Editing a minibinder against a D-isomer specific 2-hydroxyacid dehydrogenase

The target is a D-isomer specific 2-hydroxyacid dehydrogenase catalytic domain-containing protein from Pseudomonadota.

Target sequence: MYITVIDNARFPDTVEFPMLKAAKYGWQEYPQLTPEQIGENCWRTHIIITLGTELPAEVLAKLPMLKLVIEARAGLVDLETAVARGIAVSRMPEGLGCSHFCKEAVETIDDFMAGKVRHRLV

Starting minibinder: MTRAERFERLARRLDRRDPSADAVRRFAEQWADAGAAVMFRAWGNVSTVTLLVDGRLVRYRFVRSQ

Structure prediction before any mutation:
Amino acid sequence: MYITVIDNARFPDTVEFPMLKAAKYGWQEYPQLTPEQIGENCWRTHIIITLGTELPAEVLAKLPMLKLVIEARAGLVDLETAVARGIAVSRMPEGLGCSHFCKEAVETIDDFMAGKVRHRLV
Amino acid sequence: MTRAERFERLARRLDRRDPSADAVRRFAEQWADAGAAVMFRAWGNVSTVTLLVDGRLVRYRFVRSQ
């Protein structure tokens, strides 16, 4: 399973995501991907974490393997397209510090791998 | 040779070529495709690859010349 953080420059460089519980996975973090780079780097990605970068319908269309988006705030993901494509969207609780966000995001992915969708919008 | 020792040797070999972040990402992807738990992280001119082996994290830090 492949996970991609598309915009980790939105957090301080001292903040890191902890490891998932899974024995096998690929995790990729980038400072900021453009829409073109999202298509190029995430075509195998099952889970995207966006800290503030929008994922409009035309970007989602480039991502055939995508199953879950974790968004840090409202309005980043085109929810109509996500519903039409069966992509789950989880929105993290508001007011989390960066380190708490990273822990919560990893726990959400751990749950997802176990068949549960924490904080699900769609 | 342990998995950690193989990782470090191959990472050091790659590092000698002053690899791009994308080259480091592809290196990490090879390990993930081979069944490892692997994190690639790019931040500025630094890329890190972290591998979980024997219950501990093994990390290699690539610093790109600019």

All structures and outcomes here are computer predictions, and real binding may differ.

1. What does A37I do in the binder's first strand? The modelled interaction gets much weaker than in the starting design, which remains the baseline, meaning the best design so far. A37 makes a backbone hydrogen bond with target A23 and rests against target Y25. Isoleucine touches target M19, A23 and Y25, but the backbone bond disappears, and binder M39 loses contact with target F17. The branched side chain probably holds the strand away from its partner.

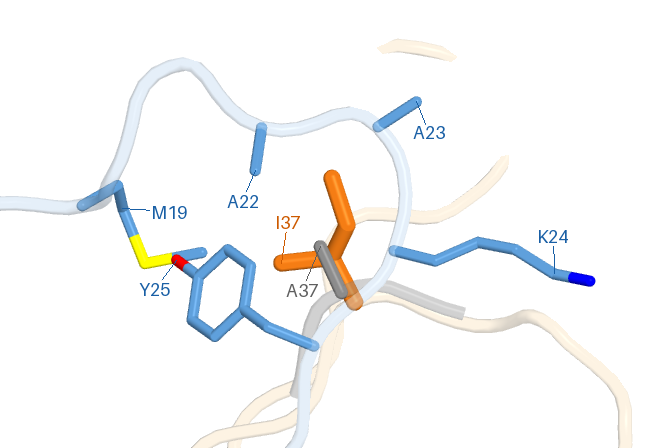
A37I beside target M19, A22, A23, K24 and Y25, with the old side chain in gray, the new one in orange and target residues in blue. In every panel, a dashed line is a polar contact in that particular model; the description keeps to bonds found in a majority of the models.

2. How does V38I, one position along, fare? It underperforms badly in silico and is dropped. The backbone of V38 hydrogen-bonds with target Y25 and W27, pairing the binder's strand with the target's. With isoleucine, the model cannot place the binder reliably. One added carbon may be enough to crowd this spot, though there are no dependable contacts to confirm that.

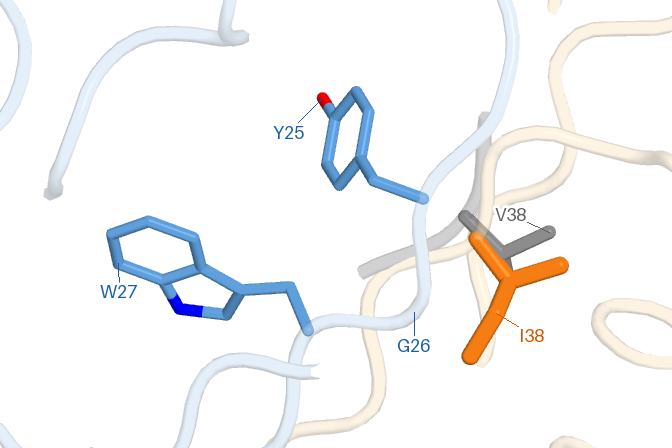
V38I with target Y25, G26 and W27.

3. Does R25K, in the binder's second helix, make a difference? The modelled interaction is about the same, so arginine stays. Lysine keeps the arginine's contacts with target Q28 and Y30 and adds hydrogen bonds to target Y30 and N41. Meanwhile, binder E29 gains a hydrogen bond to target Q28 and loses its salt bridge with target R44. The gains and the loss may offset each other, and either long, positive side chain seems to suit the position.

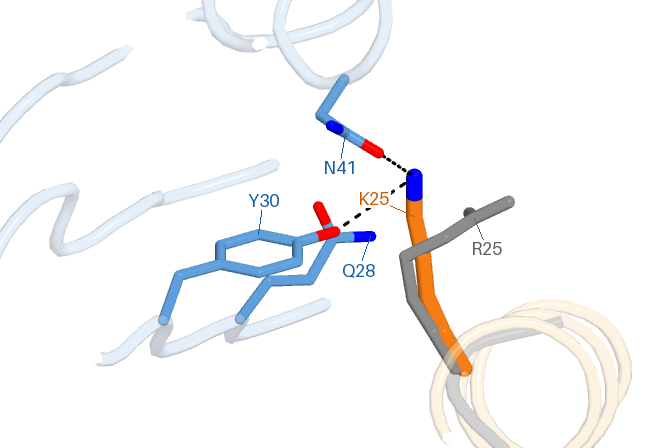
R25K with target Q28, Y30 and N41.

4. What happens when R41S in the first strand is combined with R59P in the third? The modelled interface deteriorates sharply, and neither edit is kept. In the baseline, binder R41 hydrogen-bonds to the backbone of target D13 and V15 and forms a salt bridge with target E29, while binder R59 pairs with target E16. The mutant has no trustworthy bound arrangement. It removes both positive charges from an acidic patch, and proline may also disrupt the strand, but the edits cannot be judged separately here.

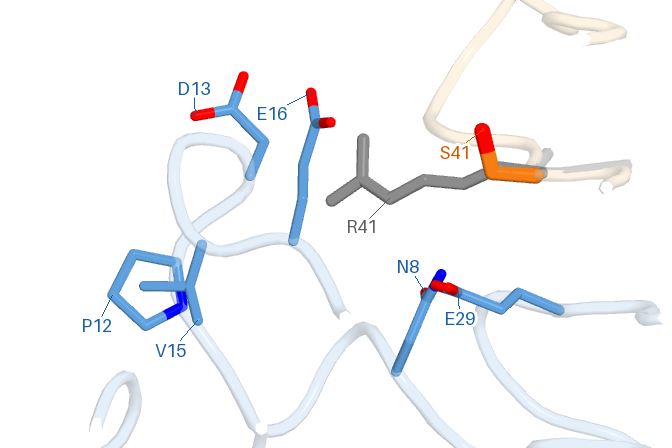
R41S, with the mutant laid onto the earlier design's pose, near target N8, P12, D13, V15, E16 and E29.

5. What comes of D22H in the second helix? It performs much like the baseline in silico and is not adopted. Aspartate only grazes target N41, and histidine does the same. Binder R25 loses its contact with target Y30 at no evident cost. Position 22 probably lies too far toward the rim for this change of charge and shape to matter.

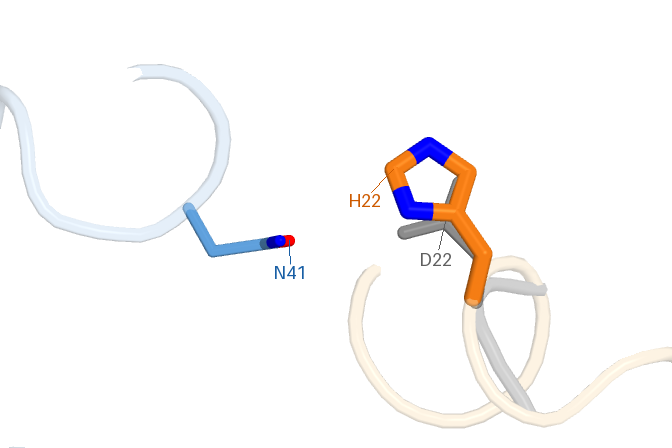
D22H with target N41.

6. How do A36R and A37G act together at the start of the first strand? The pair is expected to hurt greatly and is discarded. The two alanines make backbone hydrogen bonds with target Y25 and A23, respectively, and the mutant yields no reliable complex. Arginine adds bulk, while glycine loosens the backbone and removes the methyl group that lies against target Y25. Either could upset the strand pairing.

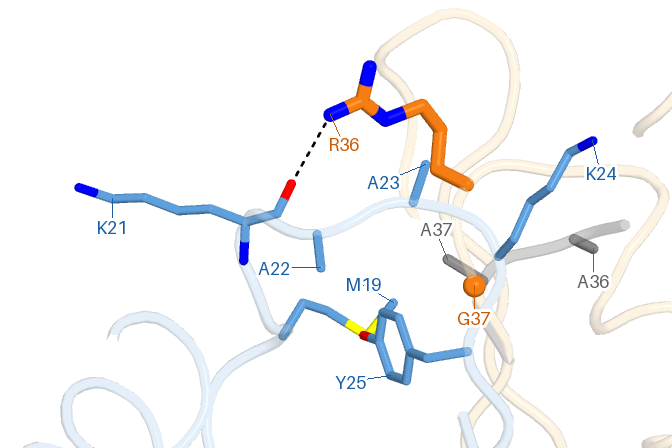
A36R and A37G with target M19, K21, A22, A23, K24 and Y25.

7. What is the effect of E29K in the second helix together with R59K? The modelled interaction becomes far weaker, so the baseline stands. Binder E29 lies against target Y2 and forms a salt bridge with target R44, and binder R59 forms one with target E16. The model finds no convincing way to dock the mutant. Lysine at 29 could repel target R44, and lysine at 59 keeps the charge but has less reach than arginine. How much each contributes is unknown.

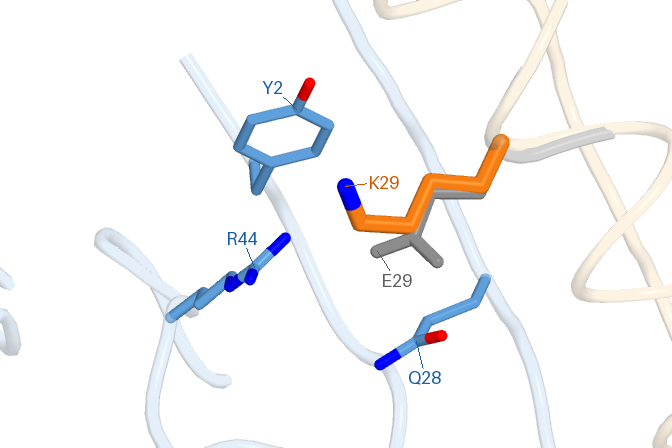
E29K with target Y2, Q28 and R44.

8. What about R59L alone? This mutant underperforms by a wide margin in silico and is set aside. Leucine cannot replace the salt bridge with target E16 and makes no lasting contact with the target. Binder R41 also loses its hydrogen bonds to the backbone of target D13 and V15, and binder R25 slips off target Y30. The salt bridge may help hold this acidic target loop against the binder.

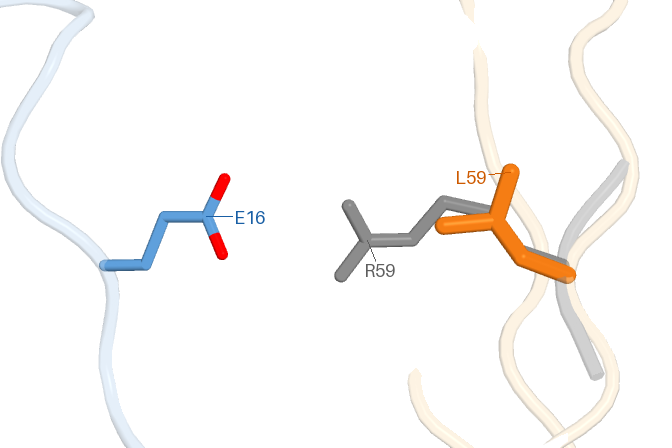
R59L with target E16.

9. How does the design respond to A42M, toward the end of the first strand? The modelled interface improves, and this mutant becomes the baseline. Methionine preserves the alanine's backbone hydrogen bond with target E29 and also reaches target P31. A flexible, nonpolar side chain suits the proline ring, so the gain probably comes from covering more surface while leaving the strand pairing intact.

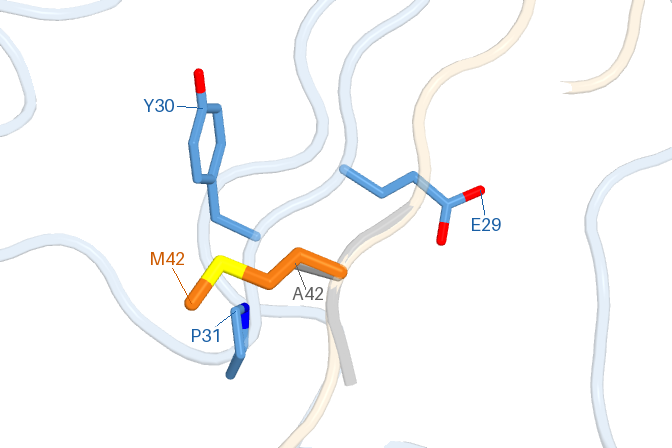
A42M with target E29, Y30 and P31.

10. What follows from D33T in the second helix plus M39L in the first strand? The combination falls far below the new baseline in silico and is not kept. Binder D33 hydrogen-bonds to target Y2 and forms a salt bridge with target R44, while binder M39 nestles among target F17, M19 and W27. No dependable binding mode emerges for the mutant. Threonine gives up the charge, and branched leucine may fit the hydrophobic cluster less well, but neither can be singled out.

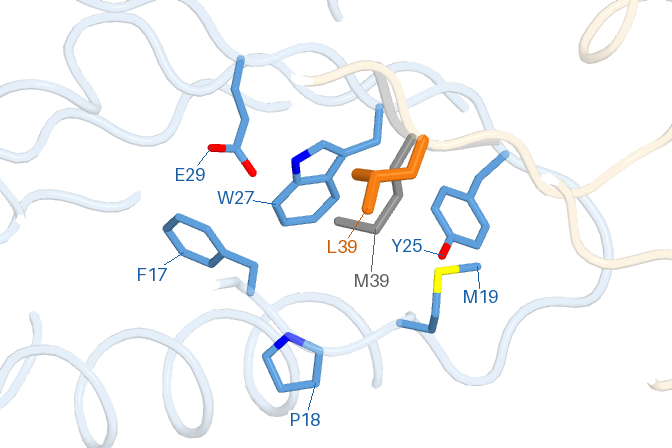
M39L with target F17, P18, M19, Y25, W27 and E29.

11. Does R59G change the picture in the third strand? The modelled interaction gets weaker, and R59 is retained. Glycine has no side chain to reach target E16, so the salt bridge goes. Binder E29 picks up a hydrogen bond to target Q28, which evidently does not compensate. Since both leucine and glycine do worse than arginine, the missing charge pair is the likely common cause.

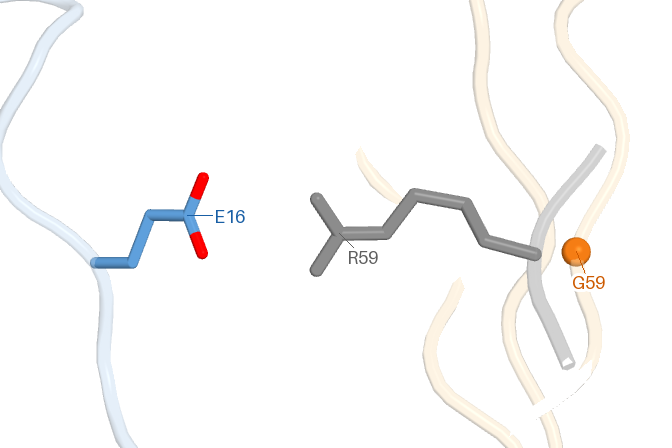
R59G with target E16.

12. Where does R41N leave the design? It is expected to hurt severely, and the baseline is unchanged. Asparagine still touches target E29, but it loses the salt bridge there and the hydrogen bonds to the backbone of target D13 and V15. Binder M39 also parts from target F17. New contacts appear, from binder E29 to target Y2 and Q28 and from binder M42 to target Y30, without making up the loss. A short, neutral amide seems unable to do the work of arginine.

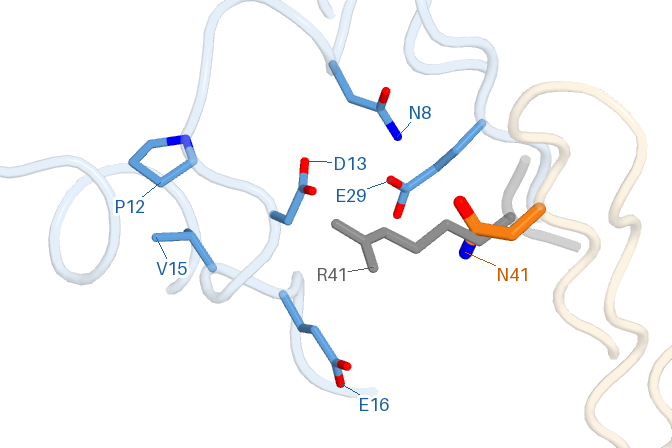
R41N with target N8, P12, D13, V15, E16 and E29.

13. What does G44Q do in the loop after the first strand? The modelled interface is essentially level with the baseline, so glycine stays. G44 just brushes target P31, and glutamine finds no consistent partner on the target. The backbone of binder M42 gains a hydrogen bond to target N8, with no clear benefit. The new side chain probably points into solvent.

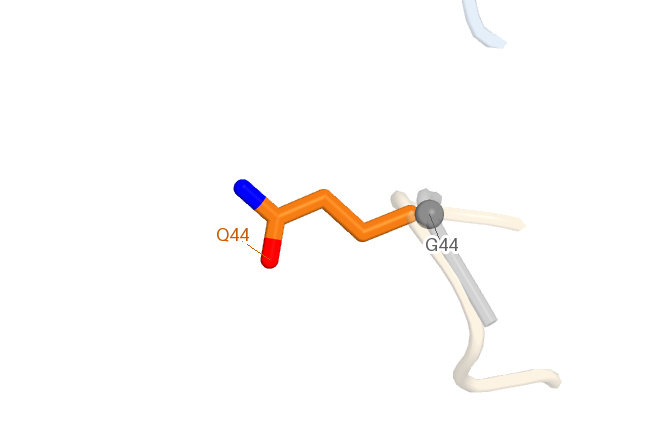
G44Q, with no target residue close enough to be drawn.

14. How does R41M compare with the baseline? The modelled interaction is much weaker, and the edit is dropped. Methionine lies along target E29 but cannot form the salt bridge or donate hydrogen bonds to the target's D13 and V15 backbone. Binder R25 and M42 gain contacts with target Y30, while binder E29 leaves target Y2. Together with the asparagine result, this suggests that neither length nor polarity alone is enough, and that the site needs arginine's charged, hydrogen-bonding tip.

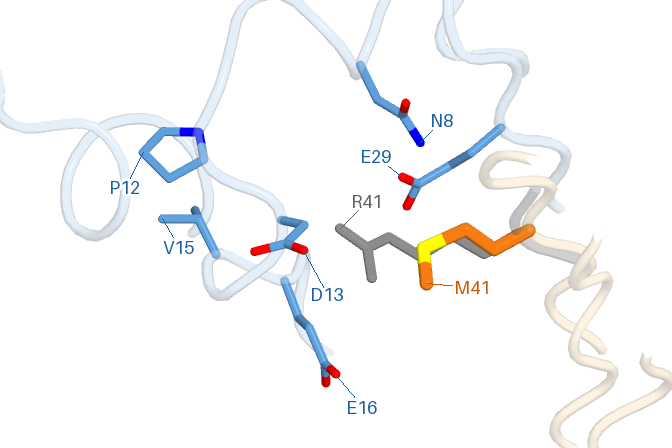
R41M with target N8, P12, D13, V15, E16 and E29.

15. What results from pairing A32V in the second helix with F40W in the first strand? The mutant outperforms the baseline in silico, and both edits are carried forward. Valine extends the alanine's contact with target Y2 to target Y25 and G26. Tryptophan keeps the backbone bonds with target W27 and E29, and its larger ring lies over target E29 as well as Q28 and Y30. Binder E29 gains a hydrogen bond to target Q28, while binder D33 loses its links to target Y2 and R44. Fuller coverage of the target's strand plausibly outweighs those losses, though neither edit can take the credit alone.

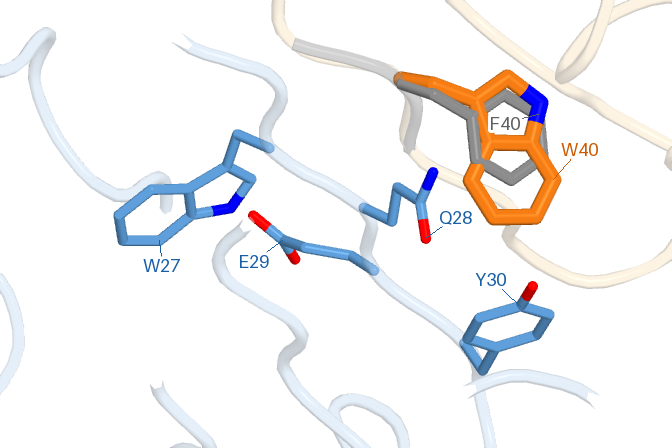
F40W with target W27, Q28, E29 and Y30.

16. What happens with G35N, in the loop leading into the first strand? The modelled interface deteriorates greatly, so G35 remains. Glycine makes only glancing contact with target A23 and K24. Asparagine adds a hydrogen bond to target K24, but binder R25 loses target Q28, and binder E29 loses both target Y2 and Q28. The turn may depend on a backbone shape that glycine adopts most easily, so that replacing it shifts the preceding helix.

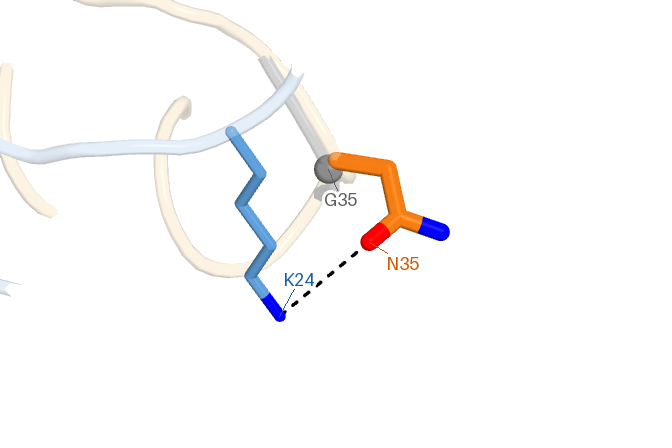
G35N with target K24.

17. And G35Q, with a longer side chain at the same position? It too is expected to hurt substantially and is left behind. Glutamine rests against target K24, and the same helix contacts vanish: binder R25 with target Q28, and binder E29 with target Y2 and Q28. The matching losses support the idea that this turn needs glycine's flexibility or small size.

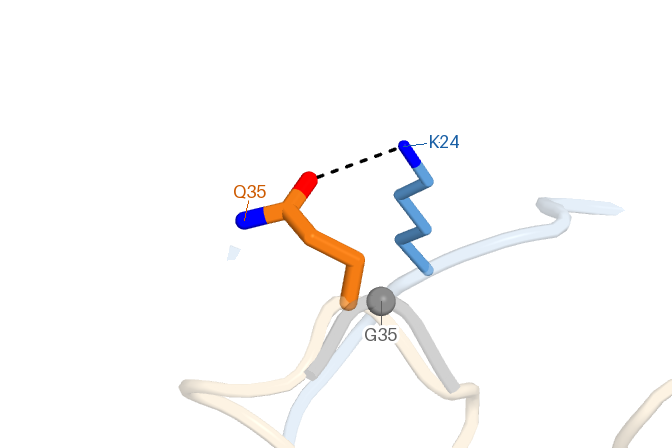
G35Q with target K24.

18. What does W43R do at the end of the first strand? The modelled interaction gets stronger, and the mutant becomes the baseline. In the preceding baseline, tryptophan touches target N8, A9 and D13 and hydrogen-bonds to D13. Arginine gives up that bond and the A9 contact, but stays against target N8 and D13 and hydrogen-bonds to N8 and to the backbone of target F11 and P12. Its hydrogen-bond donors appear to suit the loop's carbonyl groups, and its charge may be welcome near the acidic D13.

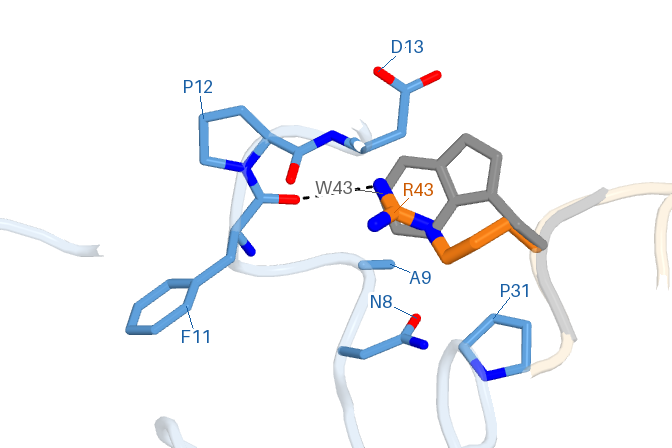
W43R with target N8, A9, F11, P12, D13 and P31.

The best design overall carries A32V, F40W, A42M and W43R. It far outperforms the starting design in silico, and its interface is predicted with confidence.

Final minibinder: MTRAERFERLARRLDRRDPSADAVRRFAEQWVDAGAAVMWRMRGNVSTVTLLVDGRLVRYRFVRSQ

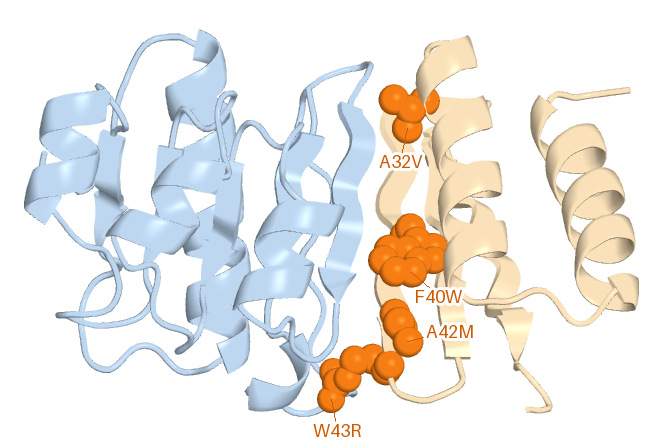
The whole final complex, with the target in pale blue, the binder in pale orange and the side chains that differ from the start as orange spheres.

The predictions favor a binder whose strand, from residue 36 to 42, pairs through its backbone with the target's stretch from A23 to E29. At the start of that strand they favor G35, A37 and V38 as they are, since larger side chains there do poorly even when they add contacts. Nonpolar bulk is better placed elsewhere, with M42 reaching target P31 and, tested only as a pair, V32 against target Y25 and G26 and W40 over target Q28 to Y30. Binder M39 sits among target F17, P18, M19 and W27, with binder L57 also against M19, although neither is tested alone.

Around the target's acidic loop, the predictions favor arginines: R41 for target E29 and the backbone of D13 and V15, R43 for target N8 and the backbone of F11 and P12, and R59 for target E16. Binder positions 22, 25 and 44 tolerate the substitutions tried, without gain. The changes to avoid, according to the model, are neutral replacements for R41 or R59, crowding at 37 or 38, and replacing the glycine at 35.